# A nanobody against a phage ABA sandwich domain-containing protein

The nanobody covers a surface of the phage ABA sandwich domain-containing protein where strands meet a helix. Aromatic and aliphatic side chains make up much of this surface, with polar and charged groups among them.

Target sequence: MANLIPQIAQMLGVELGEEFKIKGYEEWFYKFDNDRVLMFKHNDDVKMPVAPVSVYVAFLALLRGECEIIKLPWKPKKGETYYTFALLGDKWVVRSSWWGGFPNEYALLDKGWVYRTCEKAQAALPAVAKEIGVEYEL

Starting nanobody sequence: QVQLQESGGGLVQPGGSLRLSCAASGSIYDLDAIGWYRQVPGKERELVATILNIGLPSFADSARGRFTISRGNAKNTVYLQMNNLKPEDTAVYYCWSPRGSSPESQTWGQGTQVTVSS

The predicted pose of the binder on its target:
Amino acid sequence: MANLIPQIAQMLGVELGEEFKIKGYEEWFYKFDNDRVLMFKHNDDVKMPVAPVSVYVAFLALLRGECEIIKLPWKPKKGETYYTFALLGDKWVVRSSWWGGFPNEYALLDKGWVYRTCEKAQAALPAVAKEIGVEYEL
Amino acid sequence: QVQLQESGGGLVQPGGSLRLSCAASGSIYDLDAIGWYRQVPGKERELVATILNIGLPSFADSARGRFTISRGNAKNTVYLQMNNLKPEDTAVYYCWSPRGSSPESQTWGQGTQVTVSS
């Protein structure tokens, strides 16, 4: 019998290796590799696959149409430039950095504060700063 | 060149508390993030907590709910407050910064021993 994992991923609208969330099971991240679905978190330096039984609960619910995939926003590859917010003095500013895969970077990603271009970060900064009550400078 | 120096480690009974300090020498305004890792002998260093210069803390599951992380008023010191300590928290705790554009640019302190034992 042929390996159906790549075909299932395609039918669900994700690629192999693409990280996603499942609505209703949002504590964890999921991805397909060639042989299985993985369930993991980013708050450790090492992604840890979970026992197959626990991943099957969310996966079966997904296959039965009881929940949906949540596609994640863009995430940089290791070494890729991204834009985010940082302090300069007492003001928030846009700053570029290179993606290292560090826990602090995943915290920024979880907040939605990781941008592909400077222009996108600059466009977002005024609303973000207003929501959290900080001063900013473009 | 930035250097990190830990202090505040020691011996404590289970259920007790310790406050670790990390002092950065050099320009702390260039440090977008500071964090804490810990290491049990024979194992790899594992994340405990991080904090950004914009104040967004992040925690490993083992630390969430028991530990807090903060920057000091002068922003040259980071504190890790550890409450309800357990024997499995025994480790050498390292201050860390992902300074620079590559993994080789990470900065580590020399470590401070935390021992949780009766």

Every structure and every effect on binding described here comes from computation, with no experimental measurement behind it. Numbering is sequential along each chain and follows no antibody scheme. Each variant is made from, and compared with, the best design so far, called the parent.

At the start, the binder's CDR1 forms a salt bridge from Asp32 to the target's Arg95. CDR2 sets Leu52, Ile54 and Leu56 against a largely nonpolar target patch that includes Ala86, Trp92, Leu108 and Trp113. CDR3 lies over the target's Trp98 and Phe102.

## CDR3, CDR1 and the surface around the target's Phe102

Gly100→Pro, in CDR3, is predicted to improve binding. Neither glycine nor proline keeps up a contact with the target at this position. The change shows next door, where the binder's Arg99 gains hydrogen bonds to the target's Ser97 and Trp98 backbone and settles against its Phe102. Proline restricts a backbone that glycine leaves flexible, so it may help by holding the loop in a suitable shape. Pro100 is carried forward.

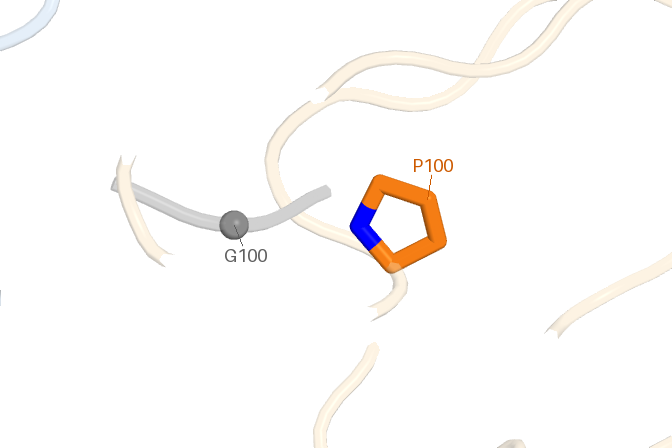
Gly100→Pro, with the old binder laid onto the new pose and no target residue near enough to draw; close-ups show the old side chain in gray, the new in orange and any target residues in blue. Only one of the repeated predictions is pictured each time, with dashes for its possible hydrogen bonds; the text follows the consensus of the predictions, so the two can differ.

With Ala33→Val in CDR1, the nanobody is less likely to bind, by the model. Valine rests on the target's Asn104 just as alanine does, but the binder's Leu56 loses the target's Trp113, and the binder's Trp96 loses the target's Pro103. The branched side chain may need more room than the site offers, loosening the fit elsewhere. Ala33 stays.

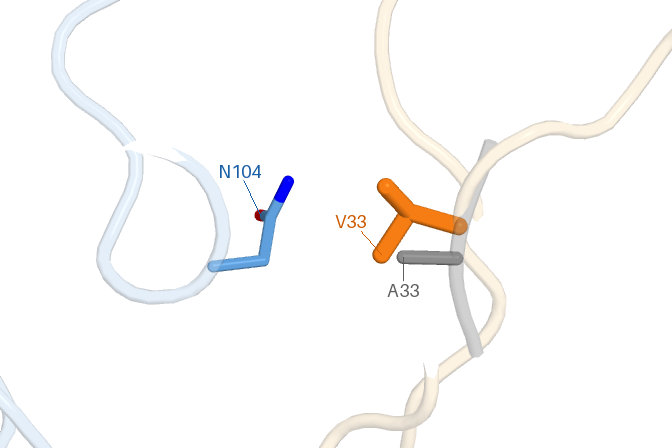
Ala33→Val beside the target's Asn104.

Pro98→Lys, in CDR3, is computed to be highly favorable. Proline only lies against the target's Phe102. Lysine keeps that contact and adds hydrogen bonds to the target's Ser97 and Trp98 backbone, along with a salt bridge to its Glu105. It seems well matched to this mixed site, offering a hydrocarbon stem to the aromatic ring and a positive tip to the nearby oxygens.

The pose also shifts. The binder's Tyr29 meets the target's Leu87, the Leu31 backbone hydrogen-bonds to the target's Arg95, and Asp32 bonds to the target's Ser97. In exchange, CDR2 gives up some packing on the target's Leu87 and Ala107. The gain may therefore extend beyond the lysine itself. This variant becomes the parent.

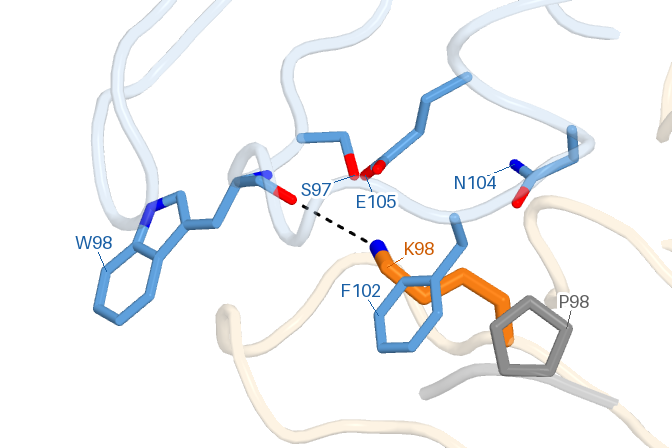
Pro98→Lys among the target's Ser97, Trp98, Phe102, Asn104 and Glu105.

At the same position, Lys98→Phe is predicted to be severely damaging. The model cannot place this nanobody on the target reliably, so there are no new contacts to interpret. Phenylalanine can supply neither the charge nor the side-chain hydrogen bonds of lysine, and its rigid ring may fit poorly even with aromatic target residues nearby. The parent keeps Lys98.

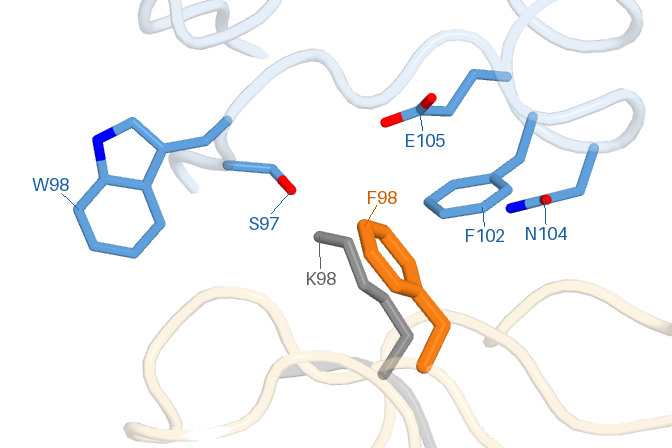
Lys98→Phe with the target's Ser97, Trp98, Phe102, Asn104 and Glu105.

## CDR1 beside the target's Arg95 and Ser97

Leu31→Val and Asp32→Glu together are predicted to impair binding greatly. The backbone hydrogen bond from position 31 to the target's Arg95 fades to a glancing contact. Glu32 still bonds to the target's Ser97 and reaches its Tyr82, but the salt bridge to Arg95 is gone. The binder's Tyr29 and Ile54 also leave the target's Leu87 and Phe85, respectively, and new CDR3 contacts with the target's Trp98 do not make up the difference. This variant alone cannot divide the blame, and neither replacement is kept.

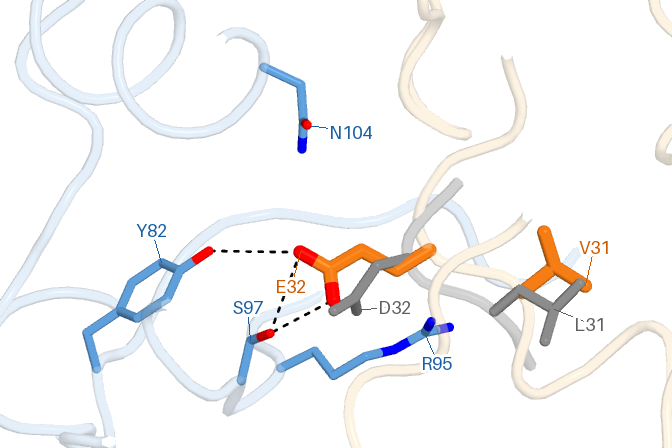
Leu31→Val and Asp32→Glu near the target's Tyr82, Arg95, Ser97 and Asn104.

Asp32→Glu on its own is computed to be strongly unfavorable, so this replacement is enough for a large loss. Glutamate hydrogen-bonds to the target's Tyr82, Ser97 and Asn104, but it misses Arg95 and brings its negative charge close to the target's Glu105. The binder's Lys98 also loses its bond to the target's Ser97. An extra methylene apparently carries the same charge to a less suitable place, which added hydrogen bonds do not offset. The parent is unchanged.

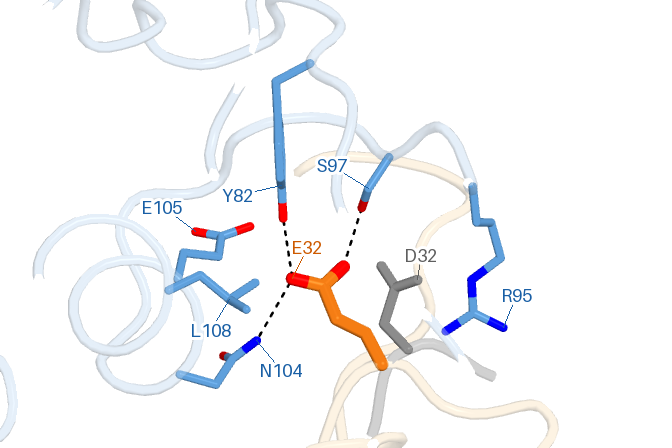
Asp32→Glu among the target's Tyr82, Arg95, Ser97, Asn104, Glu105 and Leu108.

A variant pairing Asp32→Tyr with Ser102→Tyr in CDR3 is far less likely to bind, by the model. Tyr32 bonds to the target's Tyr82 and leans on its Leu108, giving up aspartate's links to Arg95 and Ser97. Tyr102 rests on the target's Trp98, which serine only grazes. The binder's Leu56 gains packing, but its Leu31 and Lys98 lose hydrogen bonds and its Ile54 leaves the target's Phe85. Disruption around position 32 would fit the glutamate result, although the effects of the two tyrosines are not separated. Both are dropped.

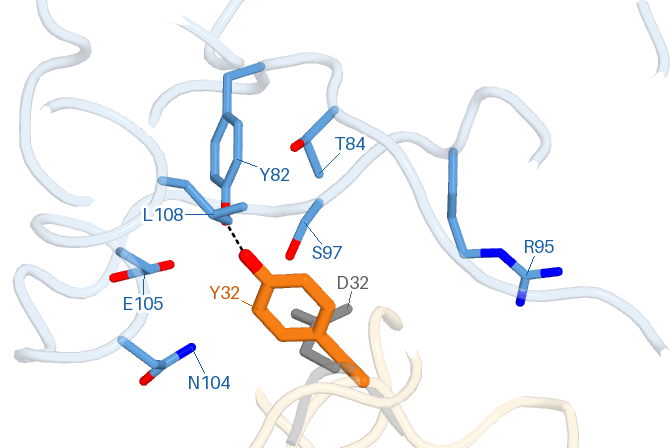
Asp32→Tyr with target residues including Tyr82, Arg95, Ser97 and Leu108.

## CDR2 and CDR3 at the edges of the site

Leu56→Met, in CDR2, is predicted to be harmless, with no clear benefit. Methionine keeps leucine's contact with the target's Lys111 and adds its Ala107, while the binder's Asp32 ends up near the like charge of the target's Glu105. These changes may cancel, or both may be minor. Leu56 remains in the parent.

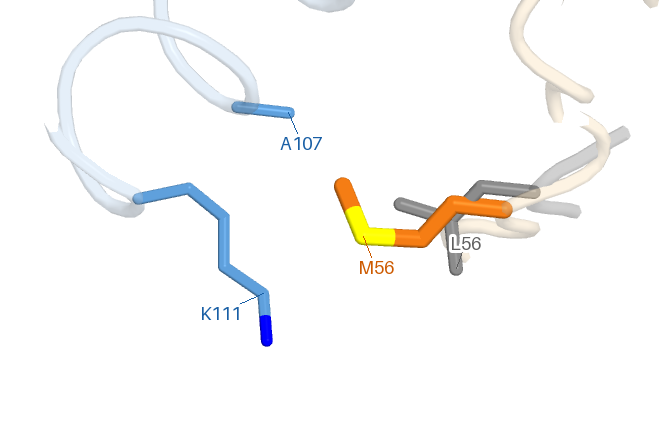
Leu56→Met beside the target's Ala107 and Lys111.

In CDR3, the combination of Ser101→Met and Glu104→Pro is predicted to be advantageous. Methionine, like serine, only brushes the target's Trp98. Glu104 has no lasting contact, whereas Pro104 nestles against the target's Gly79, Trp98, Trp99 and Gly100. Elsewhere, the binder's Trp96 gains contact with the target's Pro103, and the binder's Pro100 leaves the target's Ser97. The contacts suggest that the compact proline ring at 104 is the main contributor, but neither replacement is tested alone. Both enter the new parent.

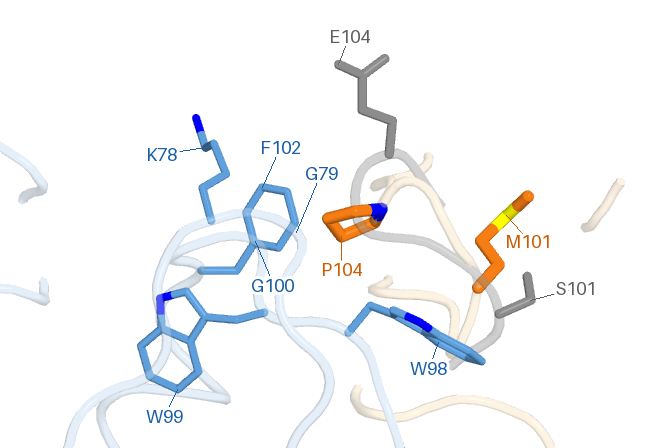
Ser101→Met and Glu104→Pro with the target's Lys78, Gly79, Trp98, Trp99, Gly100 and Phe102.

## CDR2 and the other loops along the target's strands

Leu52→Met with Ile54→Asn is predicted to be harmful. Methionine covers the target's Asn104 and Leu108 as leucine does. Ile54 fits among the target's Phe85, Ala86, Trp92 and Trp113, whereas asparagine retains only the Trp92 packing and bonds to the Phe85 backbone. The binder's Leu56 and Lys98 gain contacts as its Trp96, Ser102 and Pro104 lose some. A polar amide in a hydrophobic patch is a plausible cause, though the methionine may share responsibility. Neither replacement is retained.

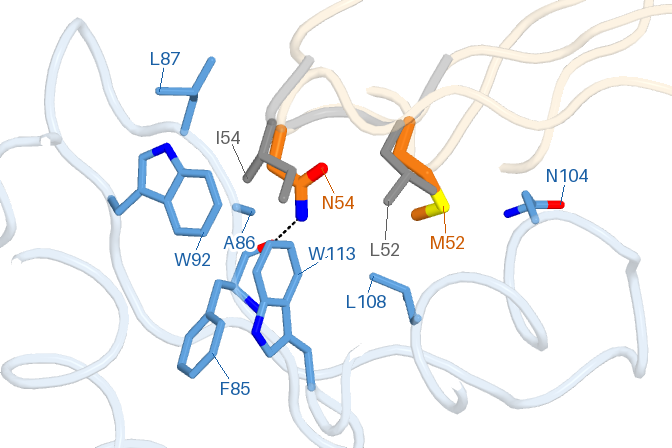
Leu52→Met and Ile54→Asn with target residues including Phe85, Ala86, Trp92, Asn104, Leu108 and Trp113.

Asn53→Val is computed to be unfavorable. Both side chains touch the target's Ala86, but only asparagine hydrogen-bonds to the backbone of its Leu87. Valine has no polar group to take over that role, which probably accounts for the loss. Asn53 stays.

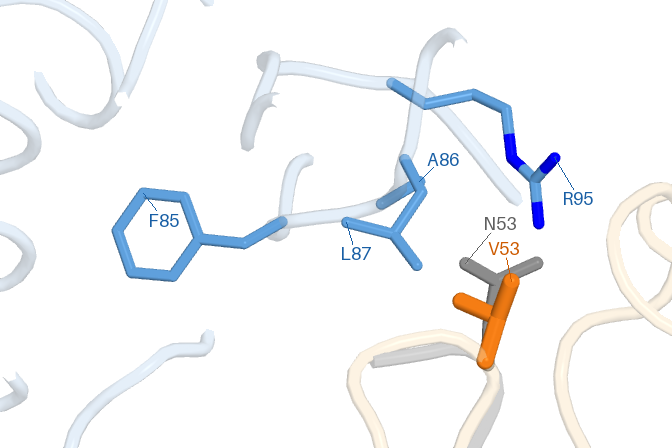
Asn53→Val near the target's Phe85, Ala86, Leu87 and Arg95.

Leu31→Phe and Leu56→Phe together leave the nanobody about as likely to bind, by the model. In the present parent Leu31 has no persistent target contact, while Phe31 makes a backbone hydrogen bond to the target's Arg95. Phe56 extends from the target's Lys111 to its Trp92, Trp113 and Ile132. The contacts do not explain why this broader coverage brings no gain. The parent stands.

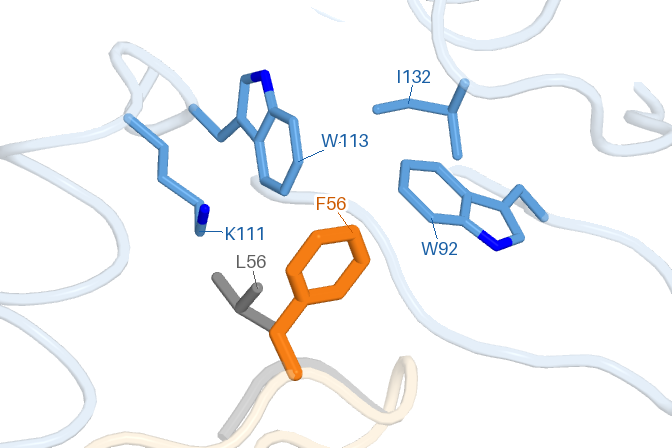
Leu56→Phe among the target's Trp92, Lys111, Trp113 and Ile132.

Asn53→Tyr is predicted to impair binding severely. The ring lies against the target's Phe85, Ala86 and Arg95, but the bond to the target's Leu87 backbone disappears, as it does with valine. Extra packing seems a poor substitute for that bond, and tyrosine's bulk may add to the cost. The parent keeps its asparagine.

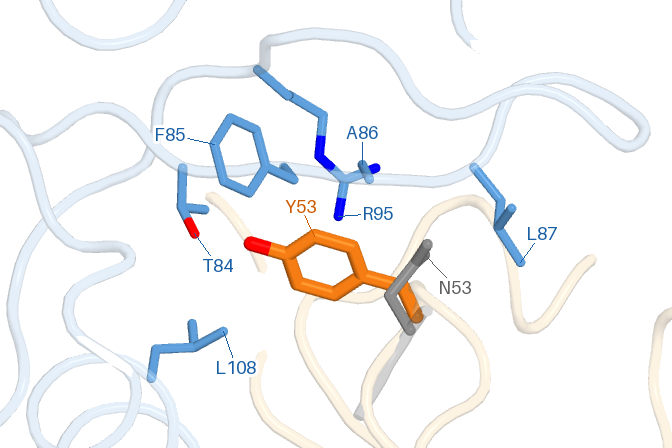
Asn53→Tyr with the target's Thr84, Phe85, Ala86, Leu87, Arg95 and Leu108.

Taken alone, Leu31→Phe in CDR1 is predicted to be tolerated, leaving the design about level with the parent. The hydrogen bond to the target's Arg95 appears again, but it uses the binder's backbone, and the ring finds no steady partner. The replacement is not carried forward.

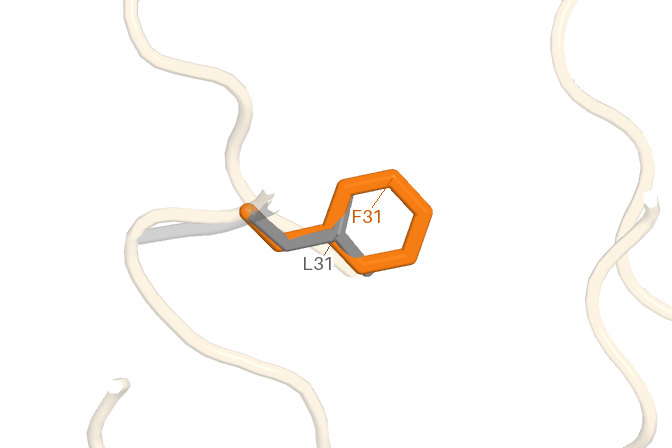
Leu31→Phe, with no target residue close enough to draw.

Phe59→Trp in CDR2, combined with Pro104→Ile in CDR3, is predicted to be damaging. Neither aromatic residue at position 59 engages the target steadily. Isoleucine loses proline's whole patch on the target's Gly79, Trp98, Trp99 and Gly100. The binder's Met101 now lies along the target's Ser96, Ser97 and Trp98, but the binder's Trp96 and Ser102 lose packing. This fits a useful role for Pro104, although an indirect effect of Trp59 cannot be excluded. Both replacements are set aside.

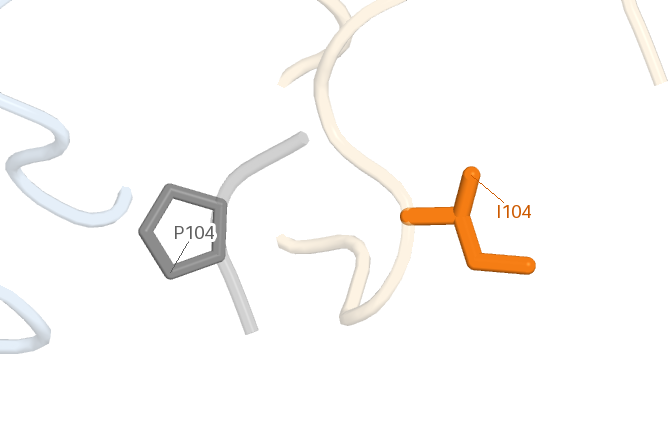
Pro104→Ile, with the old binder laid onto the new pose and no target residue near enough to draw.

## The interface as a whole

The best design carries Pro98→Lys, Gly100→Pro, Ser101→Met and Glu104→Pro. By the model, it is far more likely to bind than the starting nanobody, and its interface is predicted with confidence.

Final nanobody sequence: QVQLQESGGGLVQPGGSLRLSCAASGSIYDLDAIGWYRQVPGKERELVATILNIGLPSFADSARGRFTISRGNAKNTVYLQMNNLKPEDTAVYYCWSKRPMSPPSQTWGQGTQVTVSS

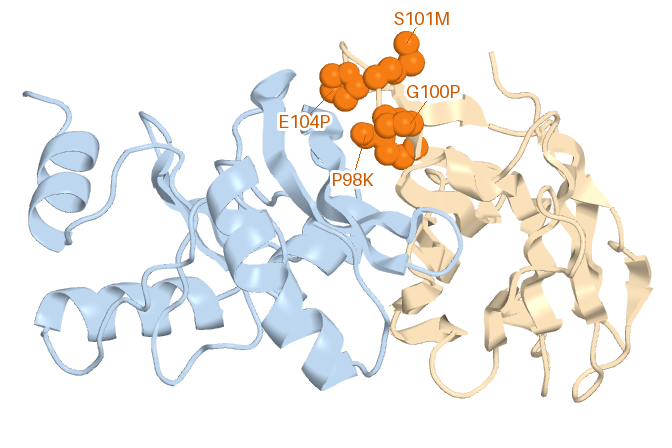
The whole final complex, with the target in pale blue, the binder in pale orange and the side chains that differ from the start as orange spheres.

The predictions favor a binder that sets precisely placed polar groups within nonpolar packing. The clearest preference is for lysine at binder position 98, spanning the target's Phe102, Ser97, Trp98 backbone and Glu105. Proline is favored at binder position 100, probably for loop shape, and apparently at 104 for direct packing, though that evidence comes only from paired replacements.

In CDR1, the predictions favor a small alanine at 33 and a short aspartate at 32, which in the final design keeps its hydrogen bond to the target's Ser97 but not the earlier salt bridge. In CDR2, they favor Asn53 for bonding to the target's Leu87 backbone and, less certainly, a hydrophobic residue at 54 against the target's Trp92 and Trp113. Binder positions 31 and 56 accept phenylalanine, and 56 also methionine, without predicted gain. The changes to avoid are longer side chains at 32, added bulk at 33, and trading the polar groups at 53 or 98 for nonpolar or aromatic surface.